# Tuning a minibinder against a bacterial DUF309 domain-containing protein

The target is a bacterial DUF309 domain-containing protein: MSGMHPRLKDAVSLFNQQDYFTCHEILEEVWRESSTDDKHFYEGLIRLSTGLHLRFHRRIQQGAINLLTQGLMRLEQYQPTYLGVDVARLYKEIDEHLQNLKASKKDHPGFLERWRTPRIYLID

The starting binder: SKEEERKQAIRELRMYLYAFRVDNPGLSDEEVAAKARDYLINEEGVSSEIFDEAYEYLQGNEDAQEFLARLAA

Predicted structure:
């Protein structure tokens, strides 16, 4: 396994700052330069960042639900860790967010929701 | 400026073509583009002229088309 793509850390930082739009753009660049085996992983992260953008910045709730669901499906096989990412922890936090989103029926994020956004954790 | 608006519209349209494709897997490319058009014009205030320019740019951009096709699969 090759090491972490150098721009993955930038994408993670942006994701954790809730700049999901820019995170998505960087992940597209990382995806384009990645091996075939790694592309599926990055497509999962791209779906997650796009889904959170829709939820937090555009209030497209059903699209966010669909993208987060599909992102989790892509990431499932990469647990517990992949390319330096704590996938198990990310998976859990996204799944919890997704279940709360499905239950809430609100068309915009609440204050506590913005306070407890899912994060990507790097290992080592 | 108009050039900055066009660049921003290209960035947004790239994401929304993807998002609407994922949300609407049974629609044609043209139908997905129509949904993205309606959203950007009606909800984000993008002019039809700027949308058409952004769409034309993306349709001619091979990297963008490869990305959209891969992620729509």

All structures and binding effects here are computed rather than measured.

## Trial 1

Does changing the binder's Glu12 to Asp and Ala19 to Ile reduce its affinity?

No, predicted affinity holds about steady, and the starting design remains the reference. In helix 1, the shorter Asp12 loses the salt bridge to target Arg58, while Ile19 rests against target Thr50 and Leu54, which alanine only grazes. The loss and gain may cancel.

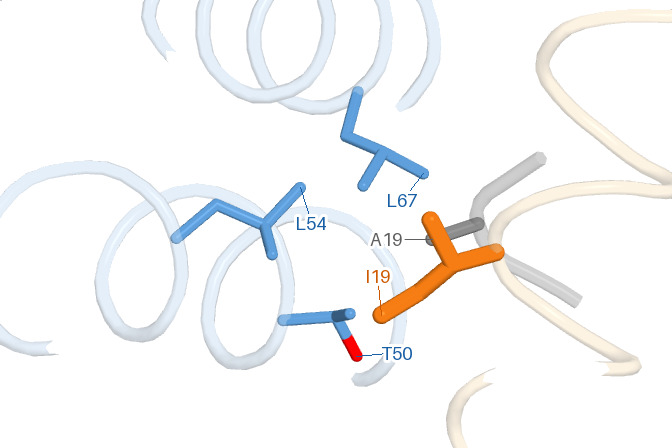
Ala19 to Ile near target Thr50, Leu54 and Leu67, with the old side chain gray, the new one orange and target residues blue. Each close-up shows one of several predicted models, with close polar atoms joined by dashes; only those that persist from model to model count as bonds in the text.

## Trial 2

Would a binder with Tyr18 to Asp and Glu44 to Tyr bind more weakly than the reference, or more strongly?

Far more weakly, by prediction, so both are dropped. In the reference, Tyr18 hydrogen-bonds to target Arg47 and lies against Thr50 and Leu67, while the binder's Glu44 pairs with target Arg58. The variant has no reliable pose, but putting a charge in the ring's partly nonpolar site is plausibly costly.

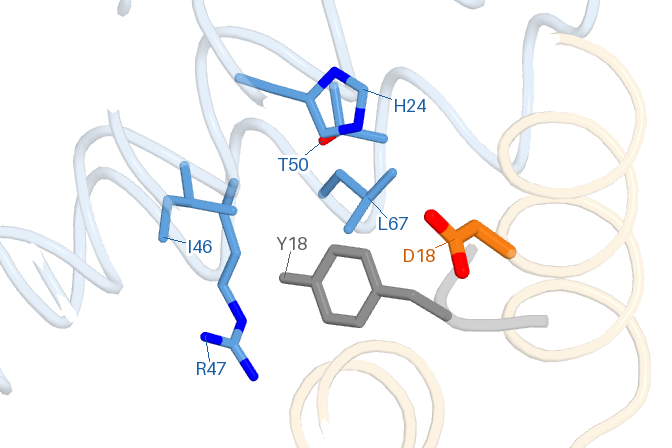
Tyr18 to Asp beside target Arg47, Thr50 and Leu67.

## Trial 3

Should Tyr18 to Lys and Ala73 to Phe go into the binder's affinity maturation?

No, together they are expected to undermine binding. Terminal Ala73 only brushes target Arg74, whereas Tyr18 sits well within the interface. The new contacts are uncertain, though a positive charge may also be a poor substitute for the ring.

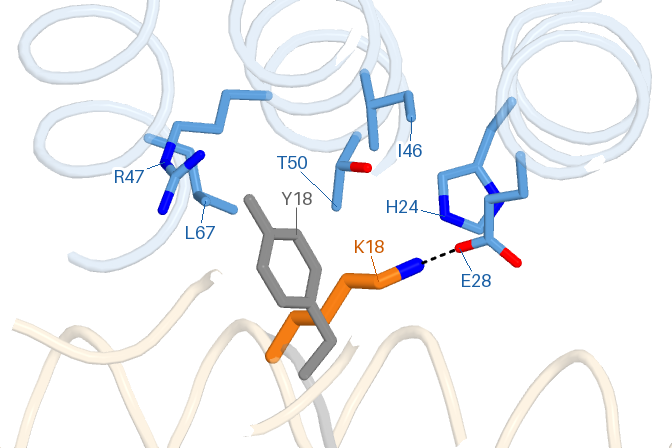
Tyr18 to Lys near target His24, Arg47 and Thr50.

## Trial 4

If the binder took Tyr16 to Val and Asp63 to Tyr, would binding suffer?

Yes, modelled binding suffers, and the reference stands. Tyr16 in helix 1 touches target Leu54, Arg58 and Ile60 and hydrogen-bonds to that arginine; Asp63 in helix 4 meets target Arg32. No dependable pose emerges, but valine lacks tyrosine's reach and hydroxyl, which may matter.

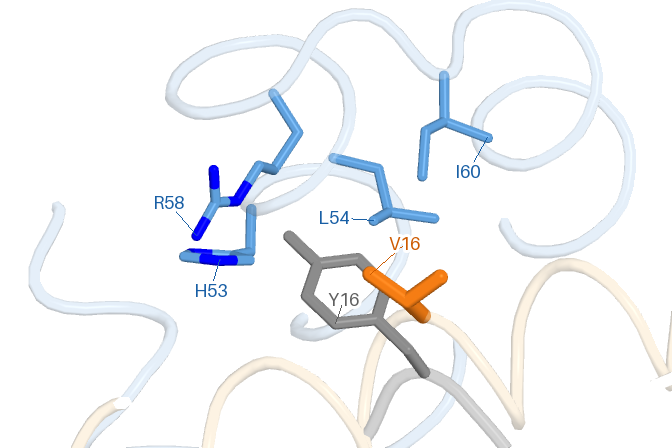
Tyr16 to Val beside target Leu54, Arg58 and Ile60.

## Trial 5

In which direction do the binder mutations Tyr16 to Gly and Tyr39 to Phe push binding?

Sharply downward in the prediction, so neither is kept. Both tyrosines originally touch target Ile60, and the variant cannot be placed with confidence. Glycine removes a whole side chain and can loosen a helix, making it a likelier cause than the hydroxyl lost at position 39.

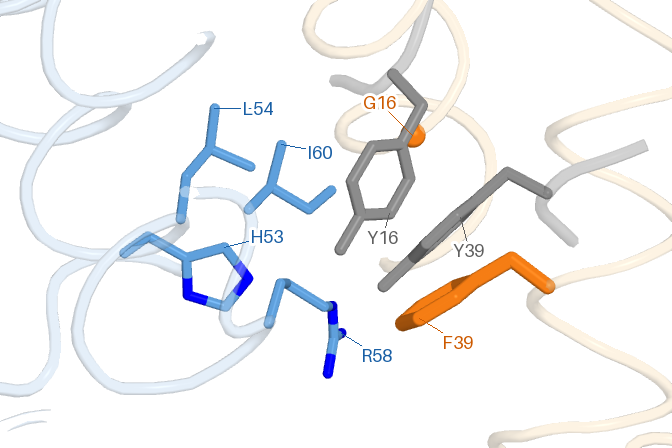
Tyr16 to Gly and Tyr39 to Phe near target Leu54, Arg58 and Ile60.

## Trial 6

Is a binder with Tyr16 to Arg and Glu66 to Ile expected to keep, gain or lose binding?

It is expected to lose a great deal and is set aside. Glu66 only skims target Trp31, while Arg16 would put a positive charge near target Arg58. Repulsion is plausible, though there is no trustworthy pose to confirm it.

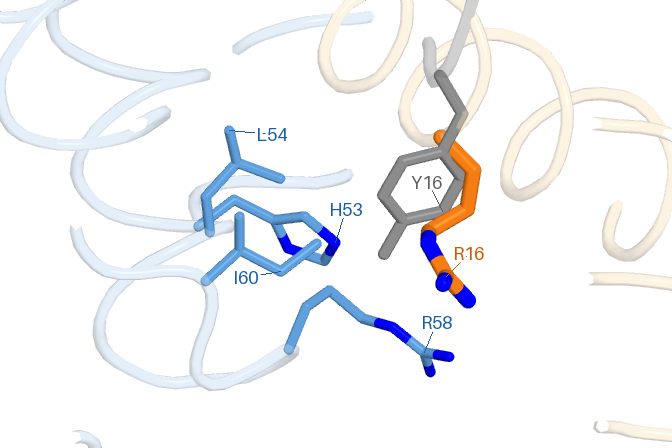
Tyr16 to Arg beside target His53, Leu54 and Arg58.

## Trial 7

Does changing the binder's Glu44 to Leu and Glu66 to His reduce affinity?

No, computed affinity is about the same, and the reference stays. Leu44 in helix 2 gives up the salt bridge to target Arg58 but still leans on it, and His66 loses a marginal contact with target Trp31. That salt bridge appears dispensable here.

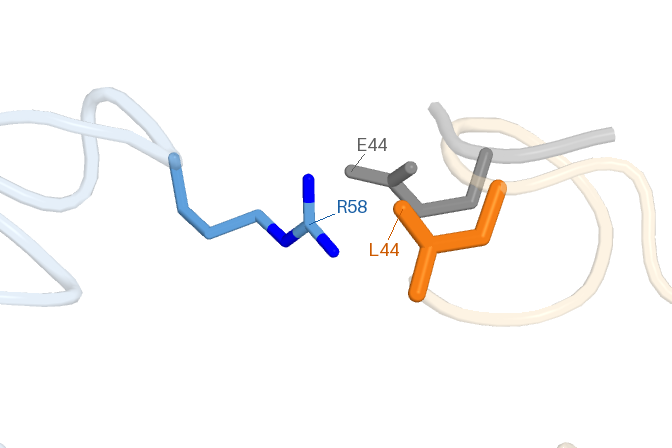
Glu44 to Leu beside target Arg58.

## Trial 8

Would Arg11 to Trp and Arg70 to Gln make the binder's grip weaker or stronger?

Weaker, by prediction, so both arginines stay. Arg11 forms a salt bridge with target Glu25, as Arg70 does with target Glu43. The variant's pose is unresolved, but neutral replacements cannot keep those charge pairs, and either loss could contribute.

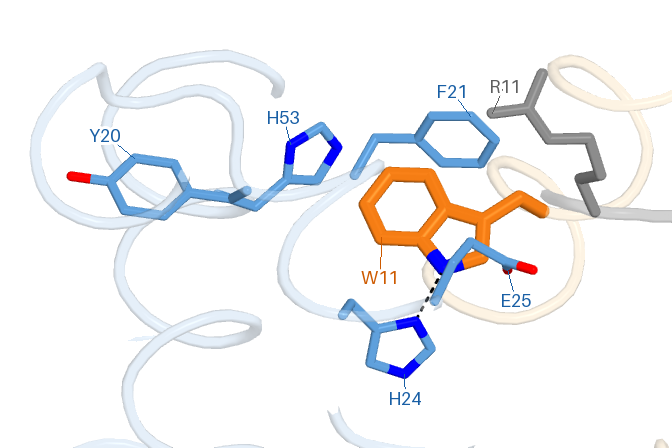
Arg11 to Trp near target Phe21 and Glu25.

## Trial 9

Should the binder carry Ile41 to Leu and Phe67 to Tyr forward?

There is no need: predicted binding is essentially unaffected, and the reference stays. Position 41 has no lasting target contact either way. Tyr67 keeps the ring against target Glu28, Trp31 and Ile46 and hydrogen-bonds to target His24, with no evident net benefit.

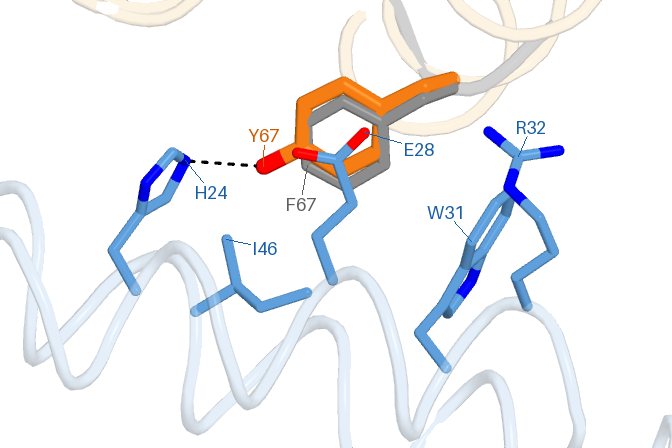
Phe67 to Tyr among target His24, Glu28, Trp31 and Ile46.

## Trial 10

If Tyr16 to Gln and Leu71 to Asp were made in the binder, would binding suffer?

Yes, it is predicted to suffer, and the pair is rejected. Gln16 removes the ring beside target Arg58, and Asp71 puts an acid where leucine meets target Glu43 and Ile46. Either could be responsible, and the new contacts are uncertain.

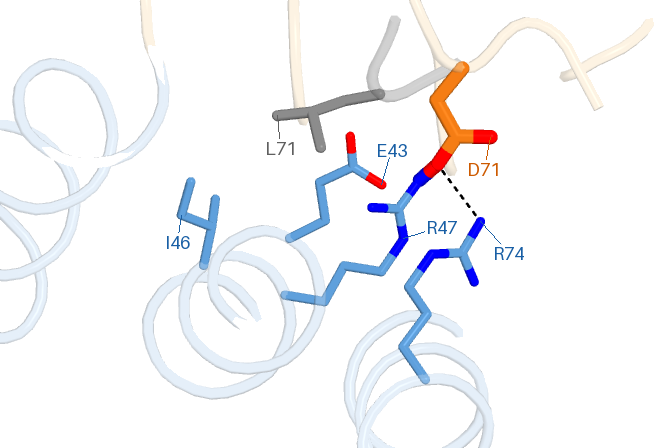
Leu71 to Asp near target Glu43, Ile46 and Arg47.

## Trial 11

In which direction do Tyr18 to Phe and Ala73 to Arg push the binder's affinity?

Strongly upward in the prediction, making this the new reference. Phe18 gives up the hydrogen bond to target Arg47 and gains contact with target His24 and Ile46, perhaps seating better without the hydroxyl. Arg73 adds a backbone hydrogen bond to target Arg74, as does the binder's Asp63 to target Arg32. Neither mutation can claim the gain alone.

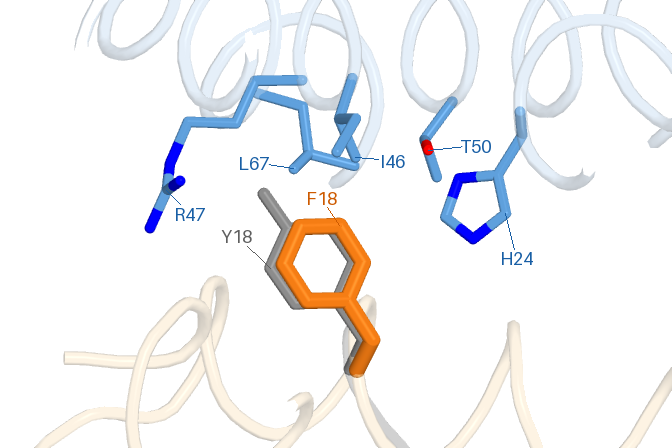
Tyr18 to Phe among target His24, Ile46, Arg47 and Thr50.

## Trial 12

Would a binder with Met15 to Ala and Glu44 to Leu be weaker than the reference, or stronger?

Much weaker, as modelled, so it is discarded. Met15 nestles among target Phe21, His24, Thr50 and His53, a space alanine could hardly fill. No reliable pose is available, but Glu44 to Leu is tolerated in trial 7, which points toward the missing methionine.

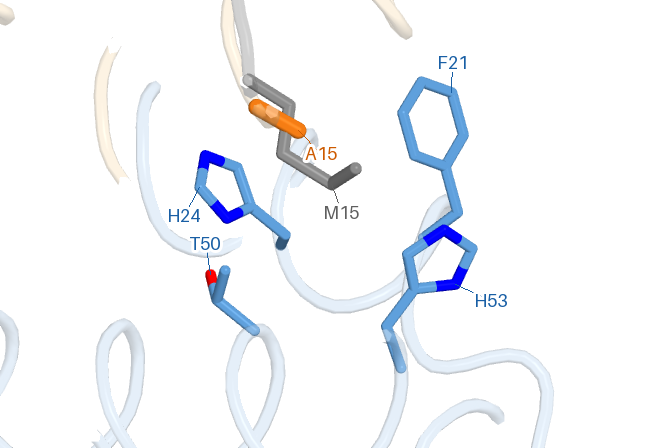
Met15 to Ala among target Phe21, His24, Thr50 and His53.

## Trial 13

Should Leu71 to Glu and Ala72 to Pro go into the binder's affinity maturation?

Yes, they boost predicted binding and join the reference. Glu71 trades leucine's contacts with target Trp31, Glu43 and Ile46 for a salt bridge to target Arg47, while Pro72 makes no steady contact. Elsewhere, the binder's Val22 gains a backbone hydrogen bond to target Gln70 and its Glu66 settles against target Trp31, so the benefit may be spread out.

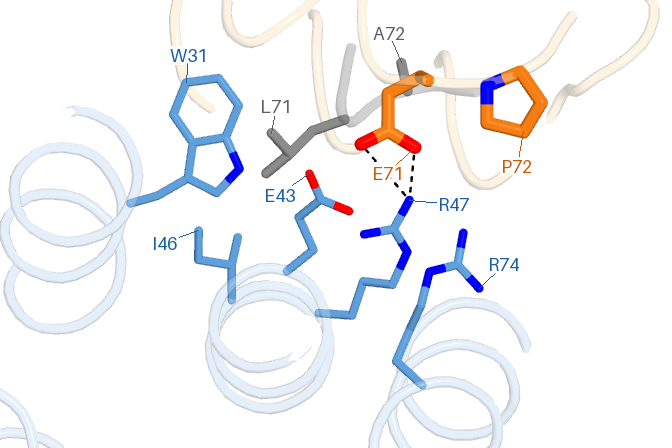
Leu71 to Glu and Ala72 to Pro near target Trp31, Glu43 and Arg47.

## Trial 14

Does changing the binder's Phe67 to Ile and Arg70 to Gln reduce affinity?

Yes, computed affinity falls, and neither is kept. Ile67 touches target Glu28 and Arg32 but loses the ring's contacts with target Trp31 and Ile46. Gln70 swaps a salt bridge to target Glu43 for a hydrogen bond to target Arg47. Either exchange may be unfavorable.

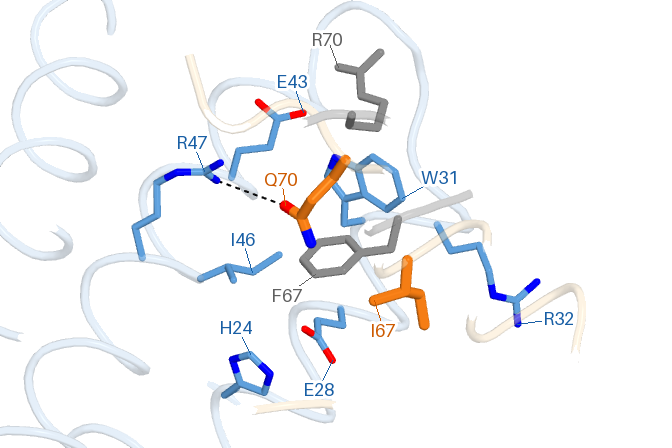
Phe67 to Ile and Arg70 to Gln near target Trp31, Glu43 and Ile46.

## Trial 15

If the binder took Glu44 to Tyr and Glu66 to Gly, would binding suffer?

Yes, predicted binding suffers badly, and the reference stands. Tyr44 touches target Arg58 without a salt bridge, and Gly66 loses contact with target Trp31. Trial 7 loses the same bridge harmlessly, so tyrosine's bulk or glycine's loosening of helix 4 seems a better explanation.

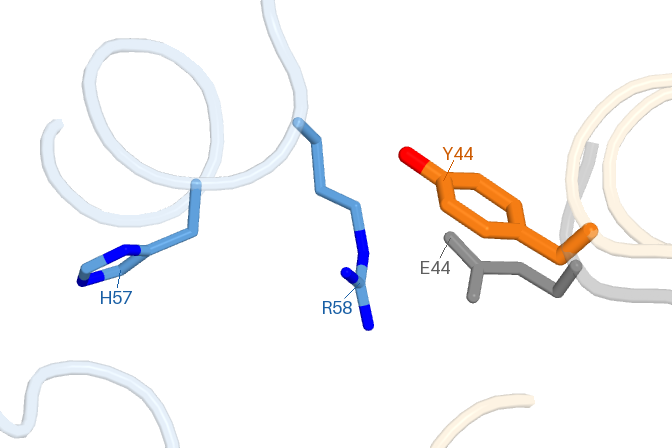
Glu44 to Tyr beside target His57 and Arg58.

## Trial 16

In which direction do the binder mutations Arg14 to Lys and Glu71 to Ala push binding?

Upward, by prediction, and both enter the reference. Lys14 keeps the salt bridge to target Glu28 without crowding target Arg32, which may ease repulsion. Ala71 replaces the salt bridge to target Arg47 with a backbone hydrogen bond and touches target Trp31. The binder's Pro72 also gains a backbone hydrogen bond to that arginine. The two mutations' shares cannot be separated.

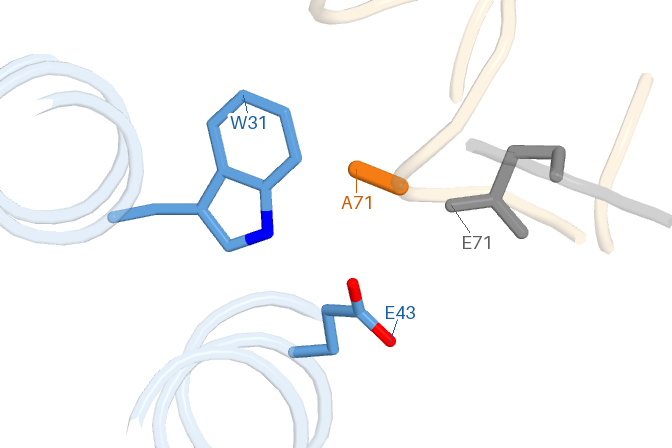
Glu71 to Ala near target Trp31 and Glu43, with the old binder laid onto the new pose.

## What this target wants from a binder

The best design comes from trial 16 and is predicted to bind far better than the start. It carries Arg14 to Lys, Tyr18 to Phe, Leu71 to Ala, Ala72 to Pro and Ala73 to Arg.

Its sequence: SKEEERKQAIRELKMYLFAFRVDNPGLSDEEVAAKARDYLINEEGVSSEIFDEAYEYLQGNEDAQEFLARAPR

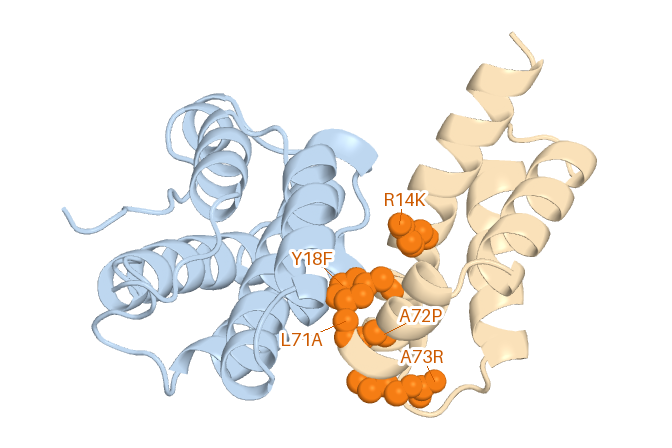
The final complex, with the target pale blue, the binder pale orange and side chains that differ from the start as orange spheres.

Because the mutations come in pairs, preferences at single positions are inferences. The predictions favor large, uncharged side chains on the binder's helix 1: Met15 against target Phe21 and His53, Tyr16 against target Arg58, and Phe18 against target Ile46 and Thr50. Around them they favor complementary charges, with the binder's Arg11 and Lys14 facing target Glu25 and Glu28.

On helix 4 they favor an aromatic ring at 67 and arginine at 70, both beside target Trp31. Position 71 can be small, with the binder's tail making backbone hydrogen bonds to target Arg47 and Arg74.

The predictions argue against a charge at binder position 18, replacing Tyr16, shrinking Met15, and combining tyrosine at 44 with glycine at 66.